# Side-chain swaps in a nanobody against a contact-dependent growth inhibition immunity protein

The target is a contact-dependent growth inhibition system immunity protein from Streptomycetaceae.

Target sequence: MTPVPPVNRGRSPEELERDAWPDPPADATRLVTTVHALRRRPIGTLTVEDLRRLLGQQVGVPFVLPLALEILRRNPMAEGDLYEGDLLAAVLALPPEVWHASPHLAREARAVLAALPAPPPGRPPAVGAVGQRGLSSSRGPR

Starting nanobody, numbered sequentially along the chain: QVQLQESGGGLVQPGGSLRLSCAASGTIFRLNGMGWYRQAPGKERELVASINGGGDLDYAESVEGRFTISRDNVKNTLYLQMNSLKPEDTAMYYCRDLYRNSWGQGTQVTVSS

Modelled complex:
Amino acid sequence: MTPVPPVNRGRSPEELERDAWPDPPADATRLVTTVHALRRRPIGTLTVEDLRRLLGQQVGVPFVLPLALEILRRNPMAEGDLYEGDLLAAVLALPPEVWHASPHLAREARAVLAALPAPPPGRPPAVGAVGQRGLSSSRGPR
Amino acid sequence: QVQLQESGGGLVQPGGSLRLSCAASGTIFRLNGMGWYRQAPGKERELVASINGGGDLDYAESVEGRFTISRDNVKNTLYLQMNSLKPEDTAMYYCRDLYRNSWGQGTQVTVSS
């Protein structure tokens, strides 16, 4: 069994995926061109908002999700451009197969949720190894 | 590299329905952003419907309420359910990966009485 090497933060998602996309087409939307640009930046330079955008589009997930969880461990309510906690919301909206493939990251996400301030009365947080489906329905990214 | 193959086109009467499928193969982790386009003879290719990686939908005004785009990321398949078809929906329909700019070869839809 070969140990998993640490992620090189000087590499971009494009390099880490070993999947060079063509340049964006002339009719690409702003969202498409933004995702292309972010895939070419070293992952260590991605901001909270950059990570939120990539995770929201489910691009580069195996490489950017660990970085998002590292940020969330220090500040679970980290905010990109939308609202306080929008990075956590994007992480929790990831589909069950992401968590099934990465039980270690699921444990890290549960640890982040366990460290949250107490929720308002009557609305407990949902937690699971697979990103509980009920949790994703209260406030999902669009 | 992603390969896209459309199916489900055919001849249908006005008011009828068809469901188009687009199977993706090759080295693909997930269908992040996909779209259906169509091209009628002598016209430019136009967007019909798209779905992004977050599940946000966009429809051409001419098809809204009649067509529904969806995707199945387990099967790596994109769908277009077309209801209440009109003669002006007659075209070659193409599936597109919006990020990789990959196109299928198309499937013909003909709406004629």
């Amino acid at each position: 069994m070969t140990p998993v090497p640490p992620v090189n933060r000087g590499r971009s998602p494009e390099e880490l995926e070993r999947d060079a996309w063509p340049d964006p087409p002339a009719d690409a939307t702003r969202l498409v061109t933004t995702v292309h640009a972010l895939r070419r930046r070293p992952i260590g330079t991605l901001t909270v908002e950059d990570l939120r955008r990539l995770l929201g589009q489910q691009v580069g997930v195996p490489f950017v999700l660990p970085l998002a969880l590292e940020i969330l461990r220090r500040n679970p309510m980290a905010e990109g451009d939308l609202y306080e906690g929008d990075l956590l919301a994007a992480v929790l909206a990831l589909p069950p197969e992401v968590w099934h493939a990465s039980p270690h990251l699921a444990r890290e996400a549960r640890a982040v949720l366990a460290a949250l301030p107490a929720p308002p009365p009557g609305r407990p947080p949902a937690v699971g190894a697979v990103g509980q489906r009920g949790l994703s329905s209260s406030r999902g990214p669009r | 590299q992603v390969q896209l193959q459309e199916s489900g086109g055919g001849l249908v009467q006005p008011g009828g329905s068809l469901r188009l499928s687009c199977a993706a193969s090759g080295t693909i982790f997930r269908l992040n952003g996909m779209g259906w386009y169509r091209q009628a003879p002598g016209k430019e290719r136009e967007l019909v419907a798209s779905i992004n990686g977050g599940g946000d939908l966009d429809y051409a005004e001419s098809v809204e309420g009649r067509f529904t785009i969806s995707r199945d990321n387990v099967k790596n398949t994109l769908y277009l359910q077309m209801n209440s078809l009109k003669p002006e929906d007659t075209a070659m329909y193409y599936c597109r990966d919006l990020y990789r700019n990959s196109w299928g070869q198309g499937t013909q839809v003909t709406v004629s009485s």

All structures and effects described here come from computational predictions of the binding interface, and none has been measured.

## Y99H

The first mutant puts histidine in place of Tyr99 in the binder's CDR3. The tyrosine rests against the target's Trp21, Val32 and Val35, hydrogen-bonds to Gln57, and bonds through its backbone to His36.

The modelled interface after Y99H is plausibly far less stable, so the starting design remains the parent sequence. The mutant finds no reliable binding position. A smaller, more polar ring probably struggles to cover this hydrophobic patch while also reaching the target's Gln57.

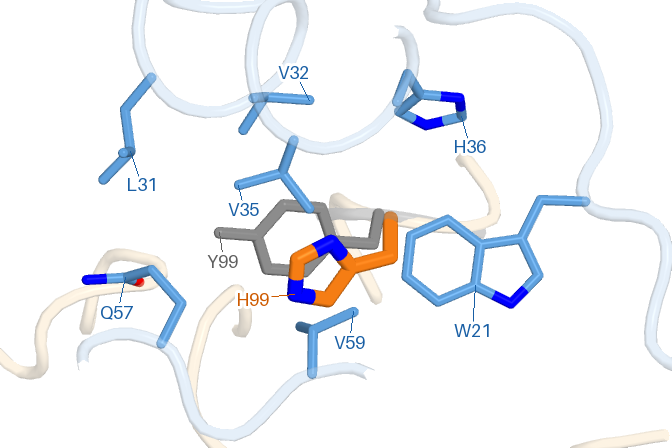
Y99H laid onto the parent's pose near target Trp21, Val32, Val35, His36 and Gln57, with the old side chain gray, the new one orange and the target's residues blue. The close-ups each come from a single predicted structure, whose polar contacts are dashed; some don't hold up in repeat predictions, and the text doesn't count them.

## N101L

Asn101, also in CDR3, lies against the target's Pro25 and becomes leucine.

With N101L introduced, predicted affinity falls sharply, and the swap is dropped. Again the prediction settles on no dependable arrangement. Leucine might seem a natural partner for proline, and the contacts do not explain the loss.

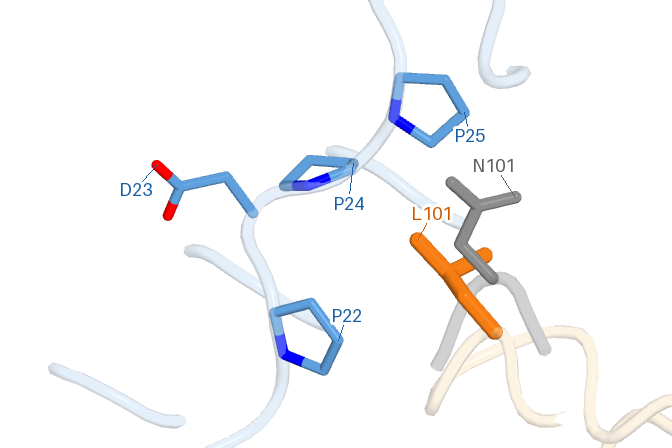
N101L beside target Pro22, Asp23, Pro24 and Pro25.

## N52S

In CDR2, the binder's Asn52 leans on the target's Gln57. This mutant shortens it to serine.

There is reason to expect that N52S makes binding neither stronger nor weaker, and the parent sequence stands. Serine only grazes Gln57, and the binder's Asn32 loses touch with the target's Val59. Neither contact appears to contribute much here.

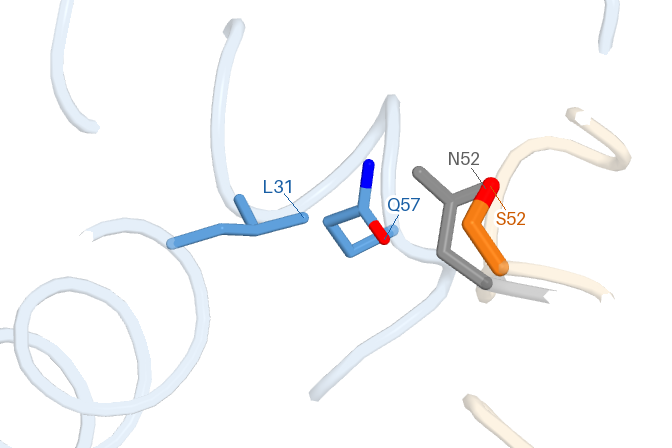
N52S near target Leu31 and Gln57.

## G54Q

Gly54 in CDR2 shares a backbone-to-backbone hydrogen bond with the target's Gly56. The swap gives it a glutamine side chain.

On a quick reading of the prediction, G54Q seems to help binding, and this mutant becomes the parent sequence. Gln54 preserves the backbone bond, settles against Gly56 and adds a hydrogen bond to the target's Gln57. A flexible amide may suit this polar end of a helix.

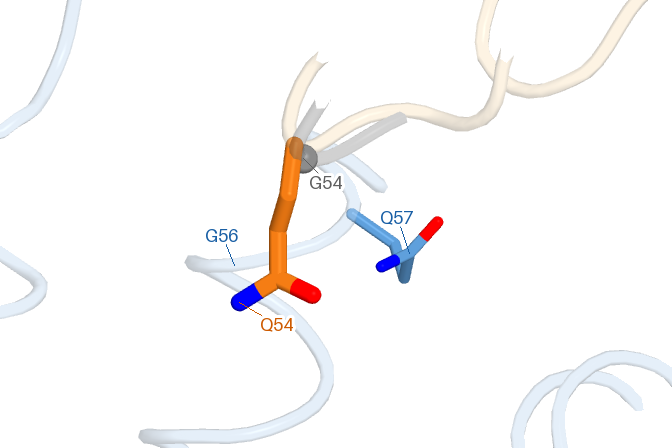
G54Q beside target Gly56 and Gln57.

## G33F

Gly33 in CDR1 has no lasting contact with the target. Here it becomes phenylalanine.

Under G33F, the interface is predicted to become stronger, and the swap is carried forward. The ring lies against Leu31 and Val32 on a target helix, although the binder's Arg96 loses its salt bridge to Asp27. Covering hydrophobic surface that glycine could not reach probably outweighs that loss.

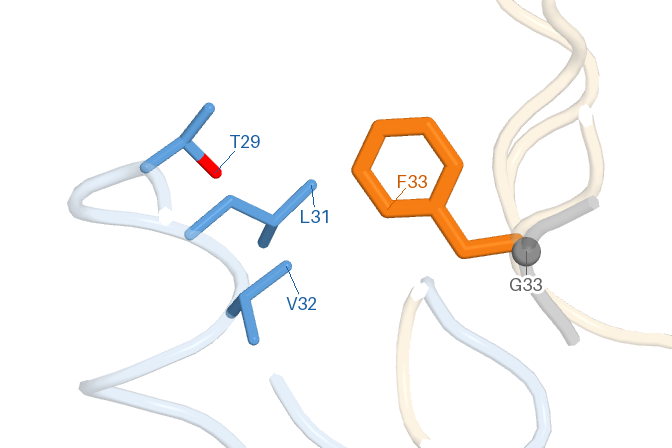
G33F near target Thr29, Leu31 and Val32.

## Q54Y

The binder's Gln54, which bonds to the target's Gly56 and Gln57 and rests on Gly56, is exchanged for tyrosine.

Per the model, Q54Y probably lowers affinity, so glutamine stays. Tyr54 keeps the backbone bond, touches both residues and gains a hydrogen bond to the target's Arg52, but gives up the one to Gln57. A bulky, rigid ring may fit awkwardly here, though the contacts alone do not show why.

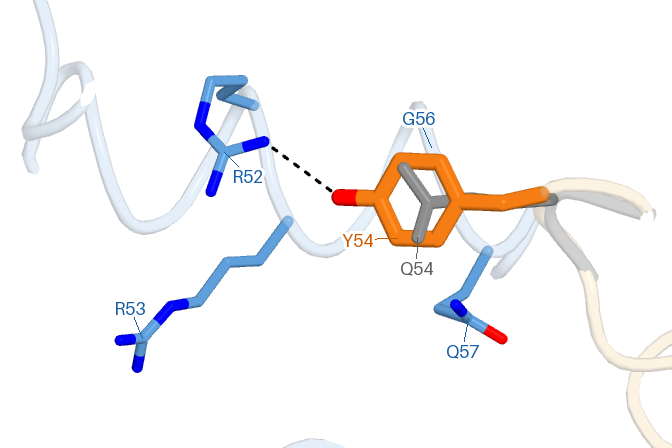
Q54Y among target Arg52, Arg53, Gly56 and Gln57.

## Y99L

In the current parent sequence, Tyr99 touches the target's Trp21, Val32, Val35 and Val59 and bonds to His36 and Gln57. This mutant carries leucine instead.

The computed interface after Y99L is plausibly less stable, and tyrosine is retained. Leucine still meets Trp21, Val32 and Val35 and keeps the backbone bond to His36, but misses Val59 and the bond to Gln57. The binder's Arg96 regains its salt bridge to Asp27, while Arg100 loses its own to Asp19. Hydrophobic character apparently supplies only part of what tyrosine offers.

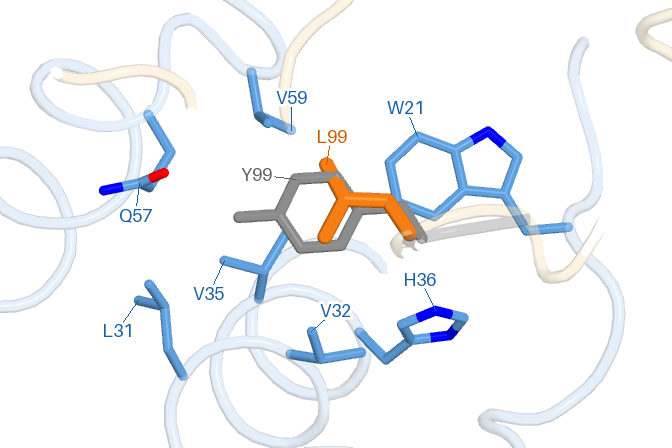
Y99L among target Trp21, Leu31, Val32, Val35, His36, Gln57 and Val59.

## N101K

The binder's Asn101, still resting on the target's Pro25, is replaced with a long, positively charged lysine.

With N101K introduced, modelled affinity falls, and the parent sequence is unchanged. Lysine shifts to the target's Pro22 and bonds to the backbone of Asp23. The binder's Arg30 and Gln54 gain contacts with Glu97 and Gln57, respectively. However, its Phe33 leaves Leu31, Asn32 loses a bond to the Gln57 backbone, and Tyr99 loses its bond to His36. These scattered changes suggest that the swap disturbs how the whole binder sits.

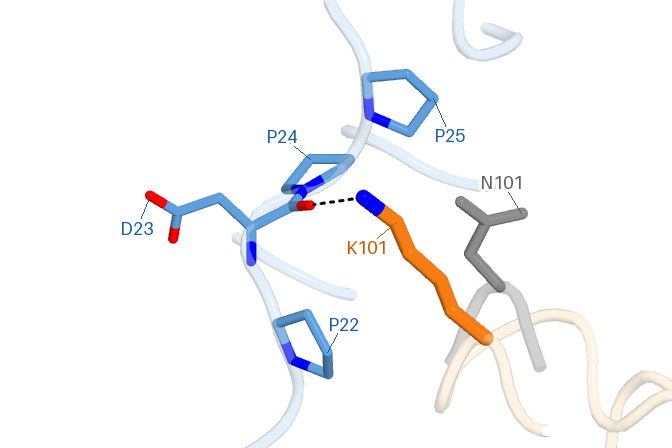
N101K alongside target Pro22, Asp23, Pro24 and Pro25.

## N32L

Asn32 in the binder's CDR1 hydrogen-bonds to the backbone of the target's Gln57 and Gln58. It becomes leucine, whose side chain cannot form such bonds.

The prediction gives reason to expect stronger binding with N32L, and this mutant is the new parent sequence. Leu32 nestles against the target's Gln58 and Val59, and the salt bridge from the binder's Arg96 to Asp27 returns. Interface hydrogen bonds partly just replace bonds to water, so close nonpolar contact may be worth more here, and the restored bridge may also help.

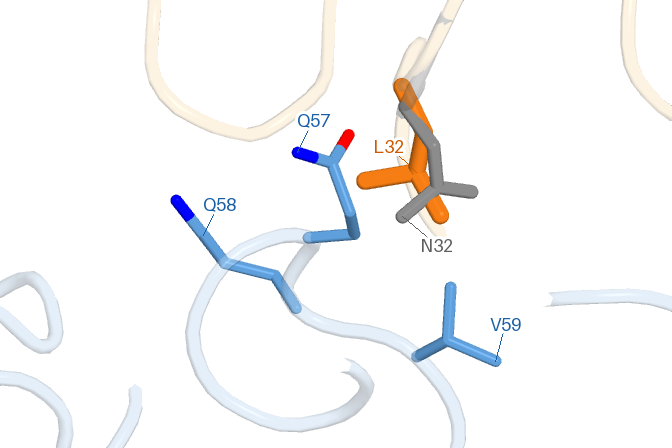
N32L beside target Gln57, Gln58 and Val59.

## Q54G

The binder's Gln54 now touches the target's Gly56 and hydrogen-bonds to Gln57. This mutant returns it to glycine.

At a glance, Q54G seems binding-neutral in the model, so the parent sequence keeps glutamine. Gly54 makes the backbone bond to Gly56, and the binder's Asn52 picks up contact with Gln57. Glutamine's earlier advantage appears to depend on its surroundings, fading once Phe33 and Leu32 are present.

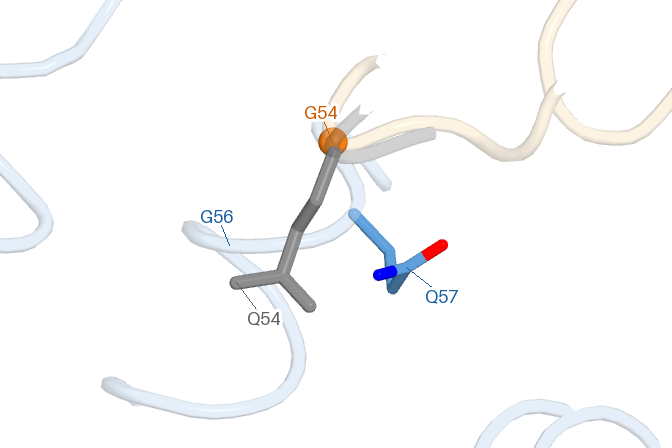
Q54G next to target Gly56 and Gln57.

## Y99V

Valine, short and branched, replaces the binder's Tyr99, which spans the target's Trp21, Val32, Val35 and Val59 and bonds to His36 and Gln57.

Under Y99V, the interface is expected to become much weaker, and the swap is discarded. Valine retains only the Trp21 contact and the backbone bond to His36. A new contact between the binder's Phe33 and Gln57 does not make up the difference. Together with histidine and leucine, this suggests that the site needs both a large hydrophobic surface and the reach of tyrosine's hydroxyl.

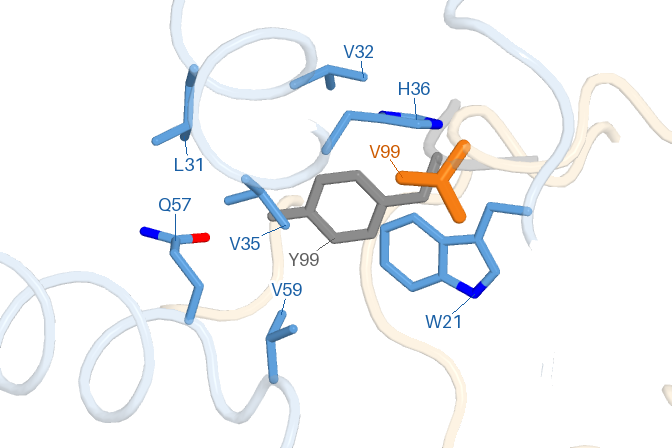
Y99V among target Trp21, Leu31, Val32, Val35, His36, Gln57 and Val59.

## N52D

The binder's Asn52 currently rests on the target's Leu31. Aspartate keeps nearly the same shape while adding a negative charge.

Per the model, N52D probably boosts affinity, and it joins the parent sequence. Asp52 touches both Leu31 and Gln57 and hydrogen-bonds to the latter, while the binder's Tyr99 loses contact with Val59. The short carboxylate seems well placed to accept a bond from the glutamine's amide, a bond that neither asparagine nor serine makes here.

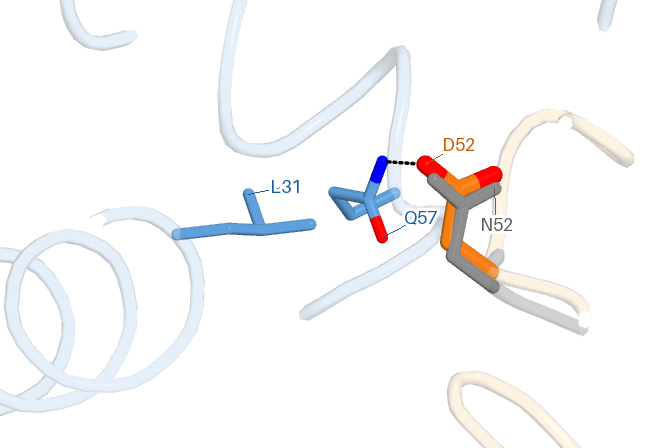
N52D beside target Leu31 and Gln57.

## R100G

Arg100 in CDR3 forms a salt bridge with the target's Asp19 and lies against Trp21. Glycine removes its side chain entirely.

The predicted interface after R100G is plausibly less stable, so arginine stays. Gly100 loses both interactions and merely brushes the target's Pro22. Arginine probably suits this loop because it offers a charge to the aspartate and a broad surface to the tryptophan, and glycine may also loosen CDR3.

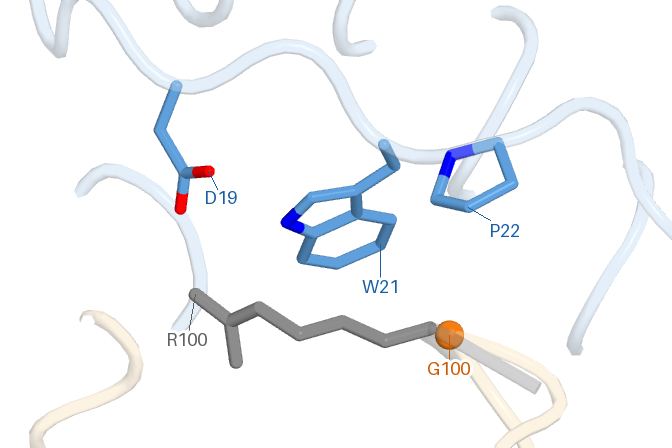
R100G near target Asp19, Trp21 and Pro22.

## D52Q

The binder's Asp52, touching the target's Leu31 and bonded to Gln57, becomes the longer, neutral glutamine.

With D52Q introduced, computed affinity falls steeply, and aspartate is kept. Gln52 hardly meets either residue, and the binder's Gly53 loses its backbone bond to Gln57. The binder's Gln54 slides off Gly56 toward the target's Gln58 and Ala93. Since neutral asparagine and serine are tolerated, the extra length probably displaces CDR2.

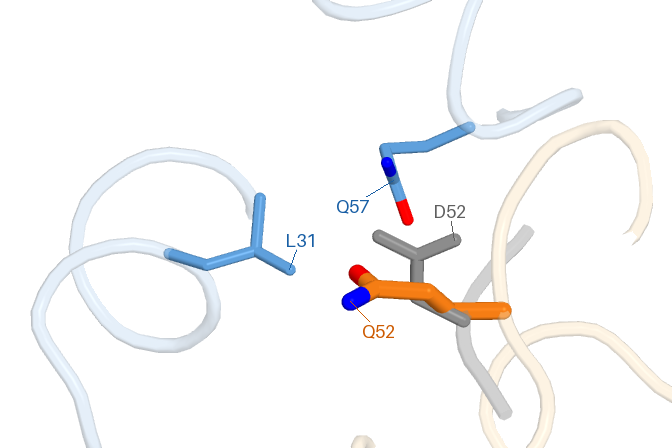
D52Q near target Leu31 and Gln57.

## D52L

This mutant trades the same Asp52, with its Leu31 contact and Gln57 bond, for leucine.

There is reason to expect far weaker binding with D52L, and the parent sequence holds. No trustworthy arrangement of the complex emerges. Leucine could in principle pair with the target's Leu31, but it is bulkier than aspartate and cannot bond to Gln57. Across these swaps, position 52 appears to need a short polar side chain.

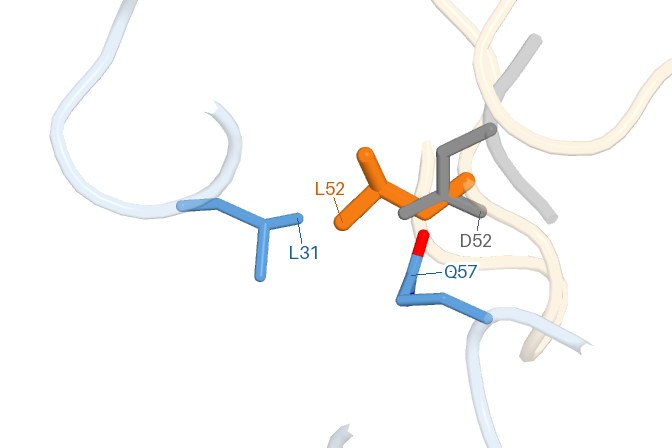
D52L near target Leu31 and Gln57.

## The resulting design

The best design carries N32L, G33F, N52D and G54Q. It has a confidently modelled interface and is predicted to bind far better than the starting nanobody.

Final sequence: QVQLQESGGGLVQPGGSLRLSCAASGTIFRLLFMGWYRQAPGKERELVASIDGQGDLDYAESVEGRFTISRDNVKNTLYLQMNSLKPEDTAMYYCRDLYRNSWGQGTQVTVSS

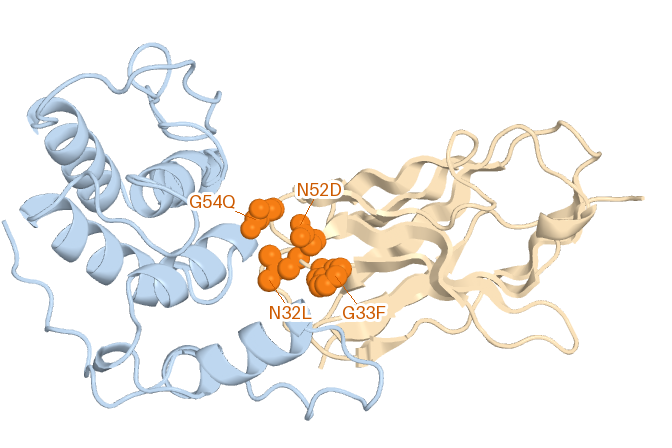
The whole final complex, with the target pale blue, the binder pale orange and the side chains that differ from the start as orange spheres.

## What this target wants from a binder

The predictions favor an aromatic core on the target's hydrophobic patch. The binder's Tyr99 covers Trp21, Val32 and Val35 while bonding to His36 and Gln57, and Phe33 covers Leu31 and Val32. Nearby, leucine is preferred to asparagine at binder position 32, against the target's Gln58.

Around that core, the model favors well-placed polar groups: a short aspartate at binder position 52 for the target's Gln57, arginine at 100 for Asp19 and Trp21, and asparagine at 101 beside Pro25. Binder position 54 accepts glutamine or glycine, both able to bond to the Gly56 backbone. Arg30, Gly53 and Arg96 also contact the target, but are never varied.

The predictions argue against smaller residues at binder position 99, glutamine or leucine at 52, tyrosine at 54, glycine at 100, and leucine or lysine at 101.